Scientist: The target is a DUF1007 domain-containing protein, with this sequence: MLKKITFLSLLLSLFIAPISYAHFHYEINSTATLQANKKNQLTGVAMSWVYNEEVSGIMLRAGRPLNALAKDIMKDLLALDYFTRLEFNGKKVLTKKVSQYSLEKITQNKQNLLKLNLVLPLKSPLYLQGNNTLRIIHTDAGASATLFYRNSNHLILGKFASFCTPKVKAIKGFENGEAPEIVNINCTAK

The starting minibinder is: MKYTKQQKKIAYTRRFEFYILKNKLKILLGEGSATTVKYGDVPKTLEQIDEVYEALNKIINSN

Colleague: Every structure and outcome we discuss is computed, and none comes from measurement.

Scientist: The first step is Ile27Leu, in the binder's first helix. True or false: this variant and the starting design bind about equally?

Colleague: False; the variant is predicted to bind worse. Isoleucine rests against the target's Ile58 and Arg61, whereas leucine keeps only Arg61, and binder Glu31 loses its salt bridge to that arginine. Where the side chain branches seems to matter. The starting design remains the incumbent, our best so far.

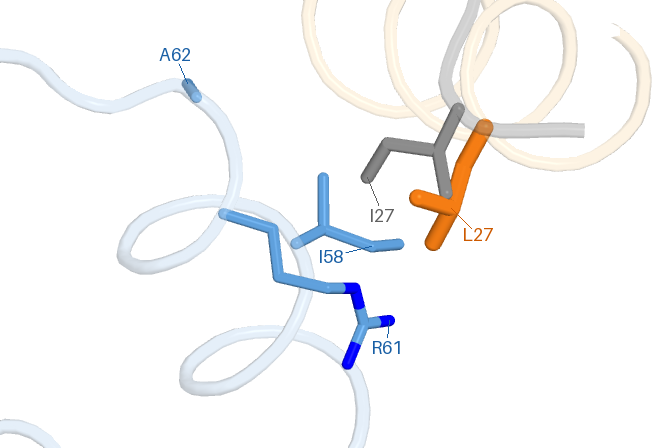
Ile27Leu is shown with the old side chain gray, the new one orange, and target Ile58, Arg61 and Ala62 blue. Each close-up shows one of several predicted models, with close polar atoms joined by dashes; the text counts only contacts that most of the models share.

Scientist: Compare Lys24Arg, a turn earlier, with the incumbent. Which binds more tightly?

Colleague: The incumbent, by prediction. Arginine preserves the salt bridge to target Glu54 but gives up lysine's packing against target Ile58. The binder shifts, gaining some contacts while losing those from its Ile20 to target Met59 and its Glu31 to target Arg61. Positive charge alone is apparently not enough.

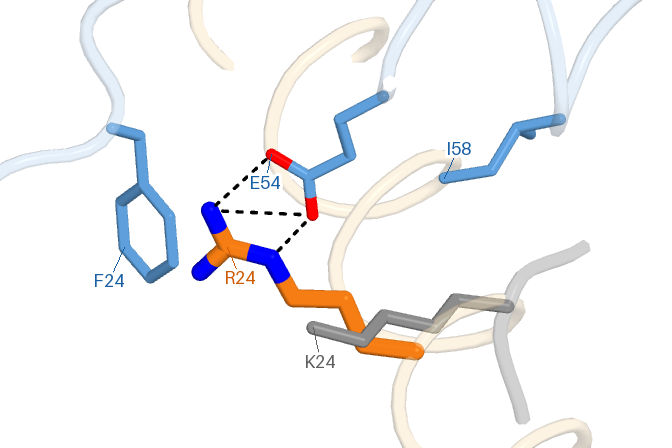
Lys24Arg is shown with target Phe24, Glu54 and Ile58.

Scientist: Will Lys9Asp, early in that helix, let the binder engage more strongly?

Colleague: No, predicted binding is far weaker. Lysine pairs with the target's Asp81 and lies against its Leu80 and Ala141. The variant cannot be placed reliably, but a short, negative side chain would plausibly lose that packing and repel Asp81.

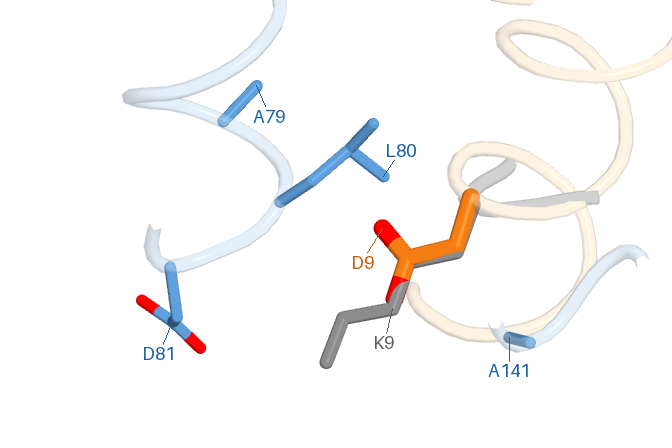
Lys9Asp is shown with target Leu80, Asp81 and Ala141.

Scientist: Does Thr13Ala, a turn further along, leave affinity intact?

Colleague: No, computed affinity drops sharply. Threonine hydrogen-bonds to the target's Asp140 and sits against its Gly142. Alanine only grazes them, and binder Lys9 loses touch with target Ala141. The missing hydroxyl probably accounts for much of the cost.

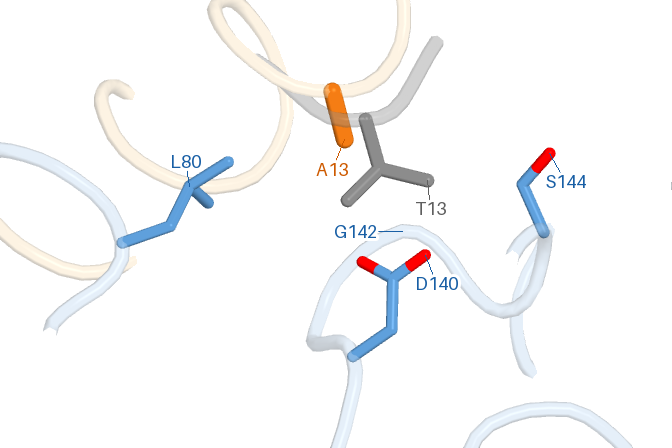
Thr13Ala is shown with target Leu80, Asp140 and Gly142.

Scientist: Suppose I claim that Glu51Asp, in the second helix, binds about as well as the incumbent. Is that true?

Colleague: True, as modelled. Neither acidic side chain makes lasting contact with the target, so shortening it seems to matter little. The mutation is not kept.

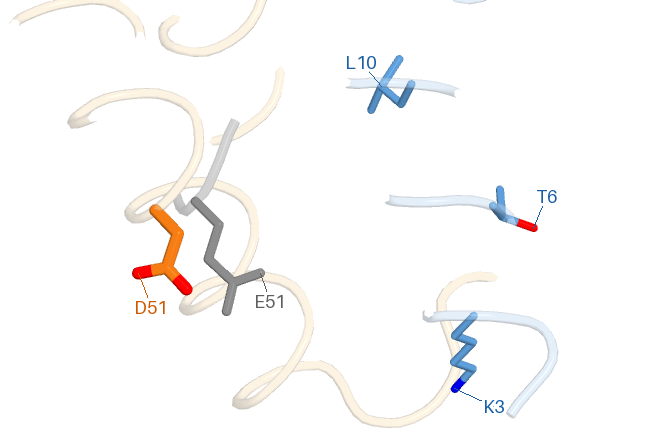
Glu51Asp is shown with target Lys3, Thr6 and Leu10.

Scientist: Back in the first helix, which binds more tightly, Arg14Glu or the incumbent?

Colleague: The incumbent, by a wide predicted margin. Arginine hydrogen-bonds to the backbone of target Gly142. Glutamate, whose side chain cannot donate such a bond, lies against target Leu12 instead, and the binder moves. That suggests the bond helps hold it in position.

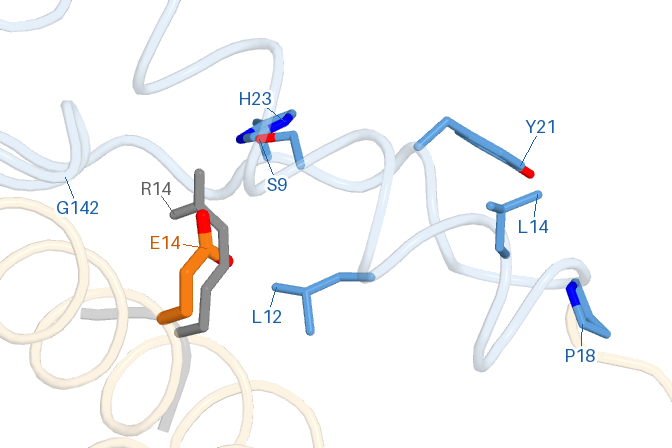
Arg14Glu is shown with target residues including Leu12, His23 and Gly142.

Scientist: Will Asn61Lys, late in the second helix, strengthen binding?

Colleague: No, expected binding is about the same. Neither residue holds a contact with the target, so the added charge has no evident partner. The incumbent stays.

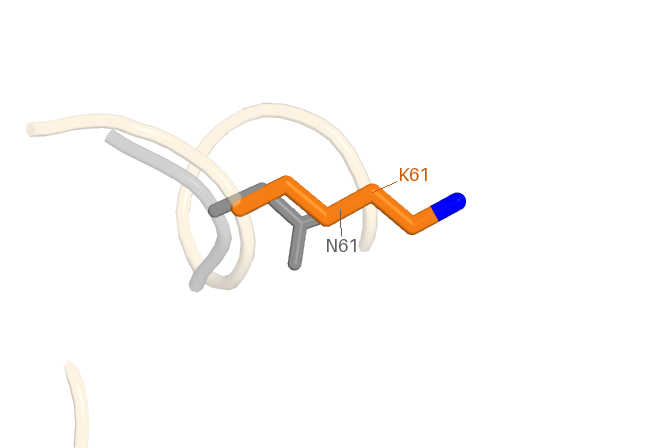
Asn61Lys is shown with no target residue near enough to draw.

Scientist: Does affinity survive Arg14Trp, in the first helix?

Colleague: No, predicted affinity falls steeply, and no dependable bound arrangement emerges. Tryptophan is large but rigid and uncharged. Taken with glutamate, it suggests that the backbone at target Gly142 suits arginine's flexible reach and positively charged hydrogen-bond donors.

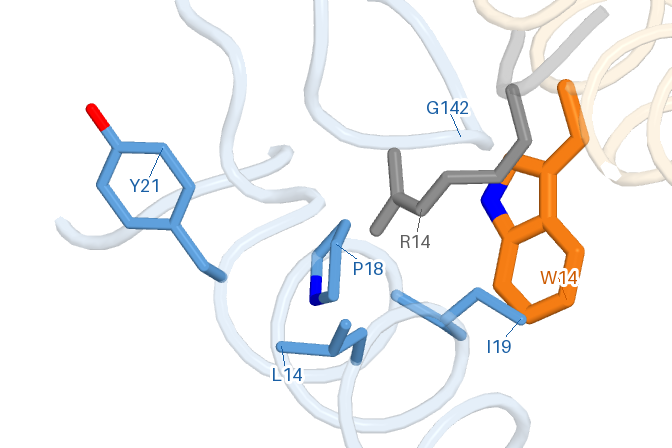
Arg14Trp is shown with target residues including Leu14, Tyr21 and Gly142.

Scientist: True or false: Asn23His, in the same helix, binds about as well as the incumbent?

Colleague: False; it is modelled to bind far worse. Asparagine nestles against the target's Ala62, while histidine merely brushes that residue and target Ile58. The ring may fit poorly, though this small contact change hardly explains so large a loss.

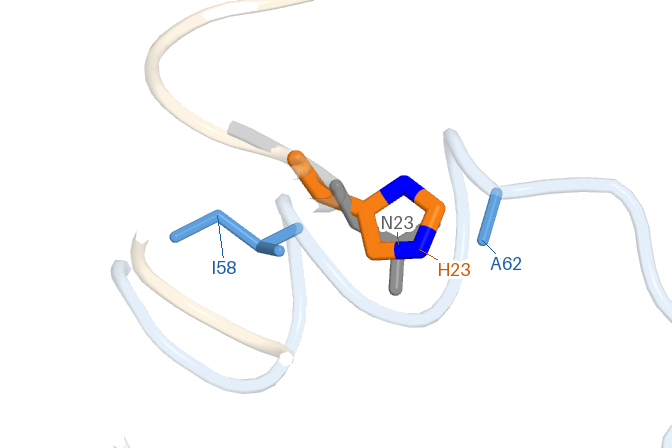
Asn23His is shown with target Ile58 and Ala62.

Scientist: Set Gly30Ala, late in the first helix, beside the incumbent. Which holds the target more tightly?

Colleague: The variant is predicted to, and it becomes the incumbent. Neither glycine nor alanine steadily touches the target, but binder Phe18 and Leu21 now reach target Ala22. Alanine favors helices more than glycine does, so the benefit may come indirectly from a steadier helix.

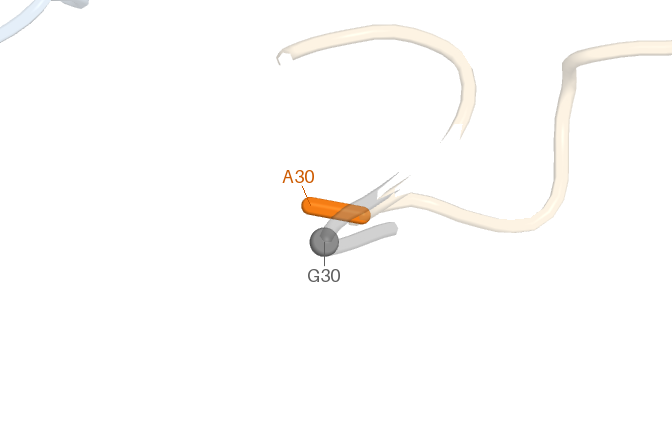
Gly30Ala is shown with no target residue within drawing range.

Scientist: With that carried forward, will Glu31Pro next door make the binder engage more strongly?

Colleague: No, less strongly, the prediction says. The salt bridge to target Arg61 disappears, as do the new contacts with target Ala22, despite some packing gained elsewhere. Proline lacks both the charge and a backbone amide hydrogen, so it may also disturb the helix.

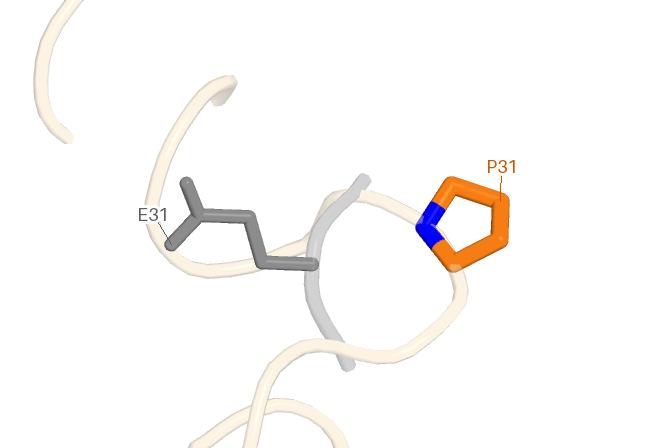
Glu31Pro is shown with the old binder laid onto the new pose and no target residue close enough to draw.

Scientist: Does Phe16Tyr, midway along that helix, preserve affinity?

Colleague: No, computed affinity drops a long way. Phenylalanine packs against the target's Tyr26 and Met59. The variant has no trustworthy placement, so I can only infer that this largely nonpolar spot lacks room or a partner for the added hydroxyl.

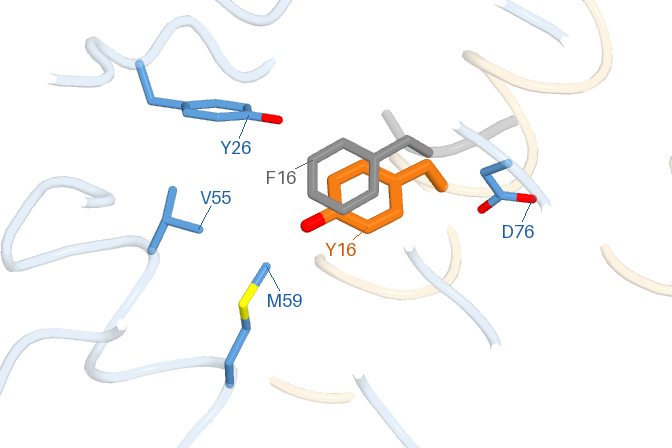
Phe16Tyr is shown with target Tyr26, Val55, Met59 and Asp76.

Scientist: My claim is that Lys44Met, in the binder's second strand, about matches the incumbent. True or false?

Colleague: False; predicted binding improves, making this the new incumbent. Lysine has no stable contact, whereas methionine meets target Phe7, plausibly because a flexible nonpolar chain suits an aromatic ring. Binder Arg14 gains target Ala22, and binder Phe18 moves from target Ile19 to Leu14. Binder Glu17 trades hydrogen bonds with the target's His23 and Ser144 for one to its Phe24 backbone. These rearrangements may contribute too.

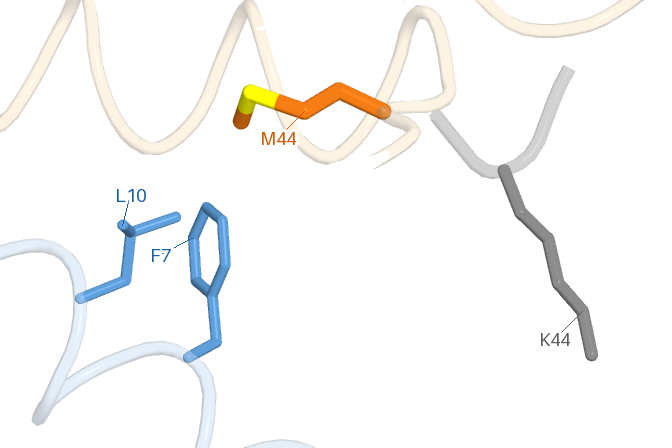
Lys44Met is shown with target Phe7 and Leu10, the old binder laid onto the new pose.

Scientist: Which binds more tightly, this incumbent or its Lys24Val variant in the first helix?

Colleague: The incumbent, as computed. Valine retains the packing on target Ile58 but cannot pair with target Glu54. Arginine keeps the salt bridge without the packing and also fares worse, so lysine's advantage seems to be doing both.

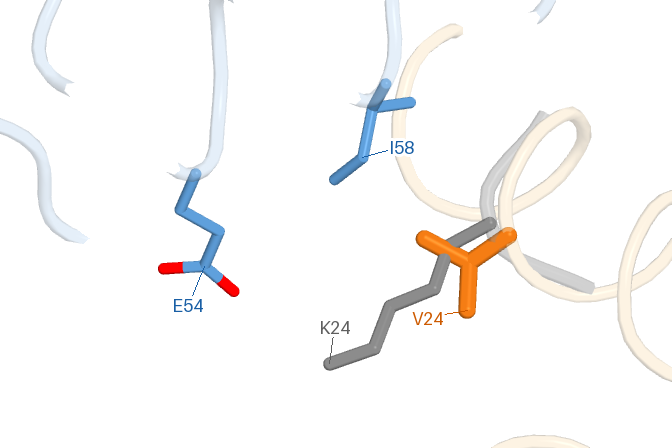
Lys24Val is shown with target Glu54 and Ile58.

Scientist: Will Glu17Asp, in the same helix, tighten the interaction?

Colleague: No, its modelled strength is about the same. Aspartate still lies against target Phe24 and hydrogen-bonds to target Ser144 in place of the Phe24 backbone. That exchange seems adequate, although binder Thr13 and Phe18 lose some packing. Glutamate stays.

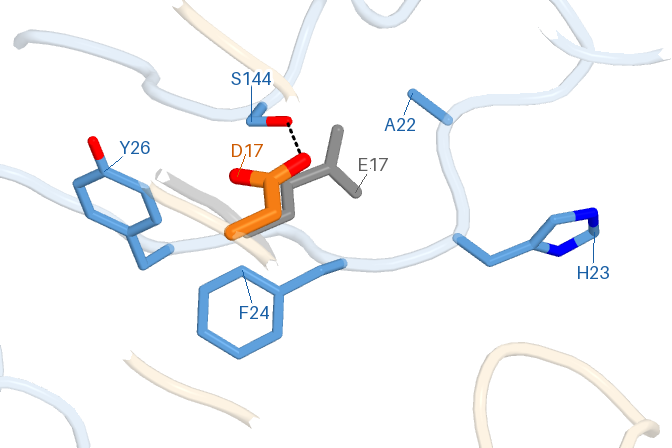
Glu17Asp is shown with target residues including His23, Phe24 and Ser144.

Scientist: Does Glu51Lys, in the second helix, leave affinity intact?

Colleague: Yes, predicted affinity holds, and the incumbent is unchanged. Glutamate by now touches target Phe7, and lysine loses that contact. Elsewhere, binder Tyr39 gains target Leu10 while binder Ala55 loses target Leu11. Charge appears unimportant at this position.

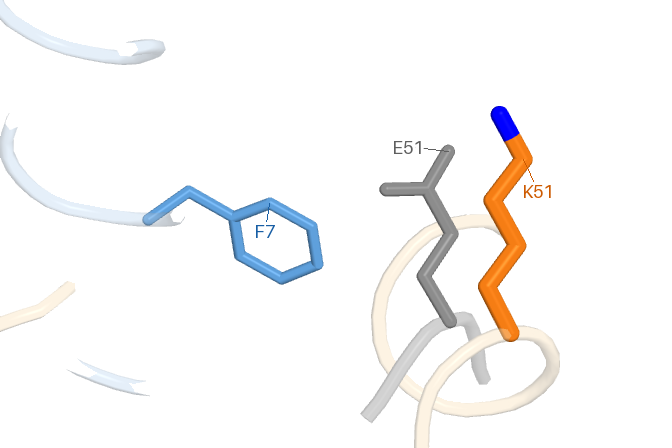
Glu51Lys is shown with target Phe7.

Scientist: True or false: Phe16Leu, in the first helix, and the incumbent bind about equally?

Colleague: False; the variant is expected to bind far worse. In the incumbent, phenylalanine contacts the target's Tyr26, Val55 and Met59, while leucine scarcely reaches Tyr26. Binder Arg14 and Phe18 also lose packing. Together with tyrosine, this suggests a site that needs a full ring without a polar tip.

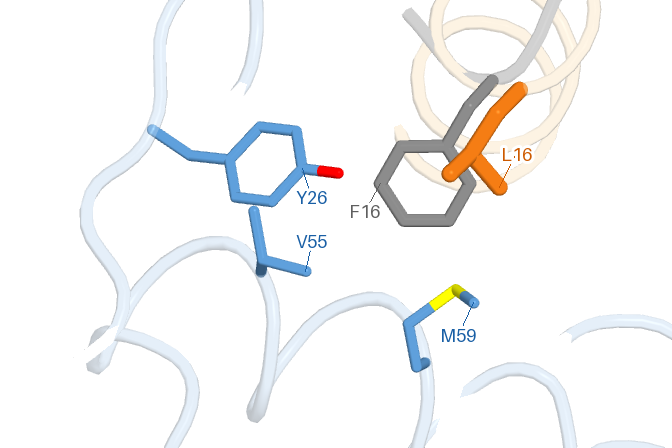
Phe16Leu is shown with target Tyr26, Val55 and Met59.

Scientist: Which design is best overall?

Colleague: The one carrying Gly30Ala and Lys44Met. It is predicted to bind far better than the start, with a confidently modelled interface.

Its sequence is: MKYTKQQKKIAYTRRFEFYILKNKLKILLAEGSATTVKYGDVPMTLEQIDEVYEALNKIINSN

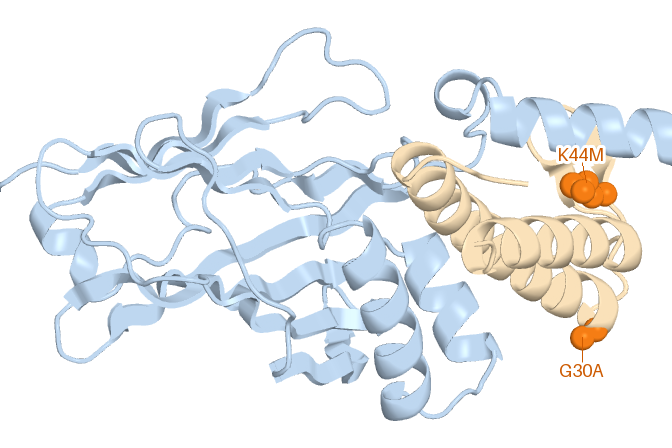
The final complex shows the target in pale blue and the binder in pale orange, with the Gly30Ala and Lys44Met side chains as orange spheres.

Scientist: So what does this target want from a binder?

Colleague: The predictions favor a first helix that carries most of the interface. Its nonpolar contacts include binder Phe16 against target Tyr26, Val55 and Met59, and binder Ile27 against target Ile58 and Arg61. The binder's compact Asn23 suits target Ala62. Binder Tyr12 and Ile20 also pack along this face, though no step tests them.

Around these, the predictions favor matched polar groups: binder Lys9 for target Asp81, the hydroxyl of binder Thr13 for target Asp140, binder Arg14 for the target's Gly142 backbone, and binder Lys24 for both target Glu54 and Ile58. Binder Glu31 pairs with target Arg61, although proline cannot separate the value of that charge from helix shape. Alanine is preferred to glycine at binder position 30, and methionine to lysine at position 44, facing target Phe7.

Either acid serves at binder position 17, and positions 51 and 61 tolerate the mutations tried. The predictions warn against reversing the charges at 9 and 14, putting proline at 31, and assuming that a similar side chain will do where the fit is close, especially at Phe16.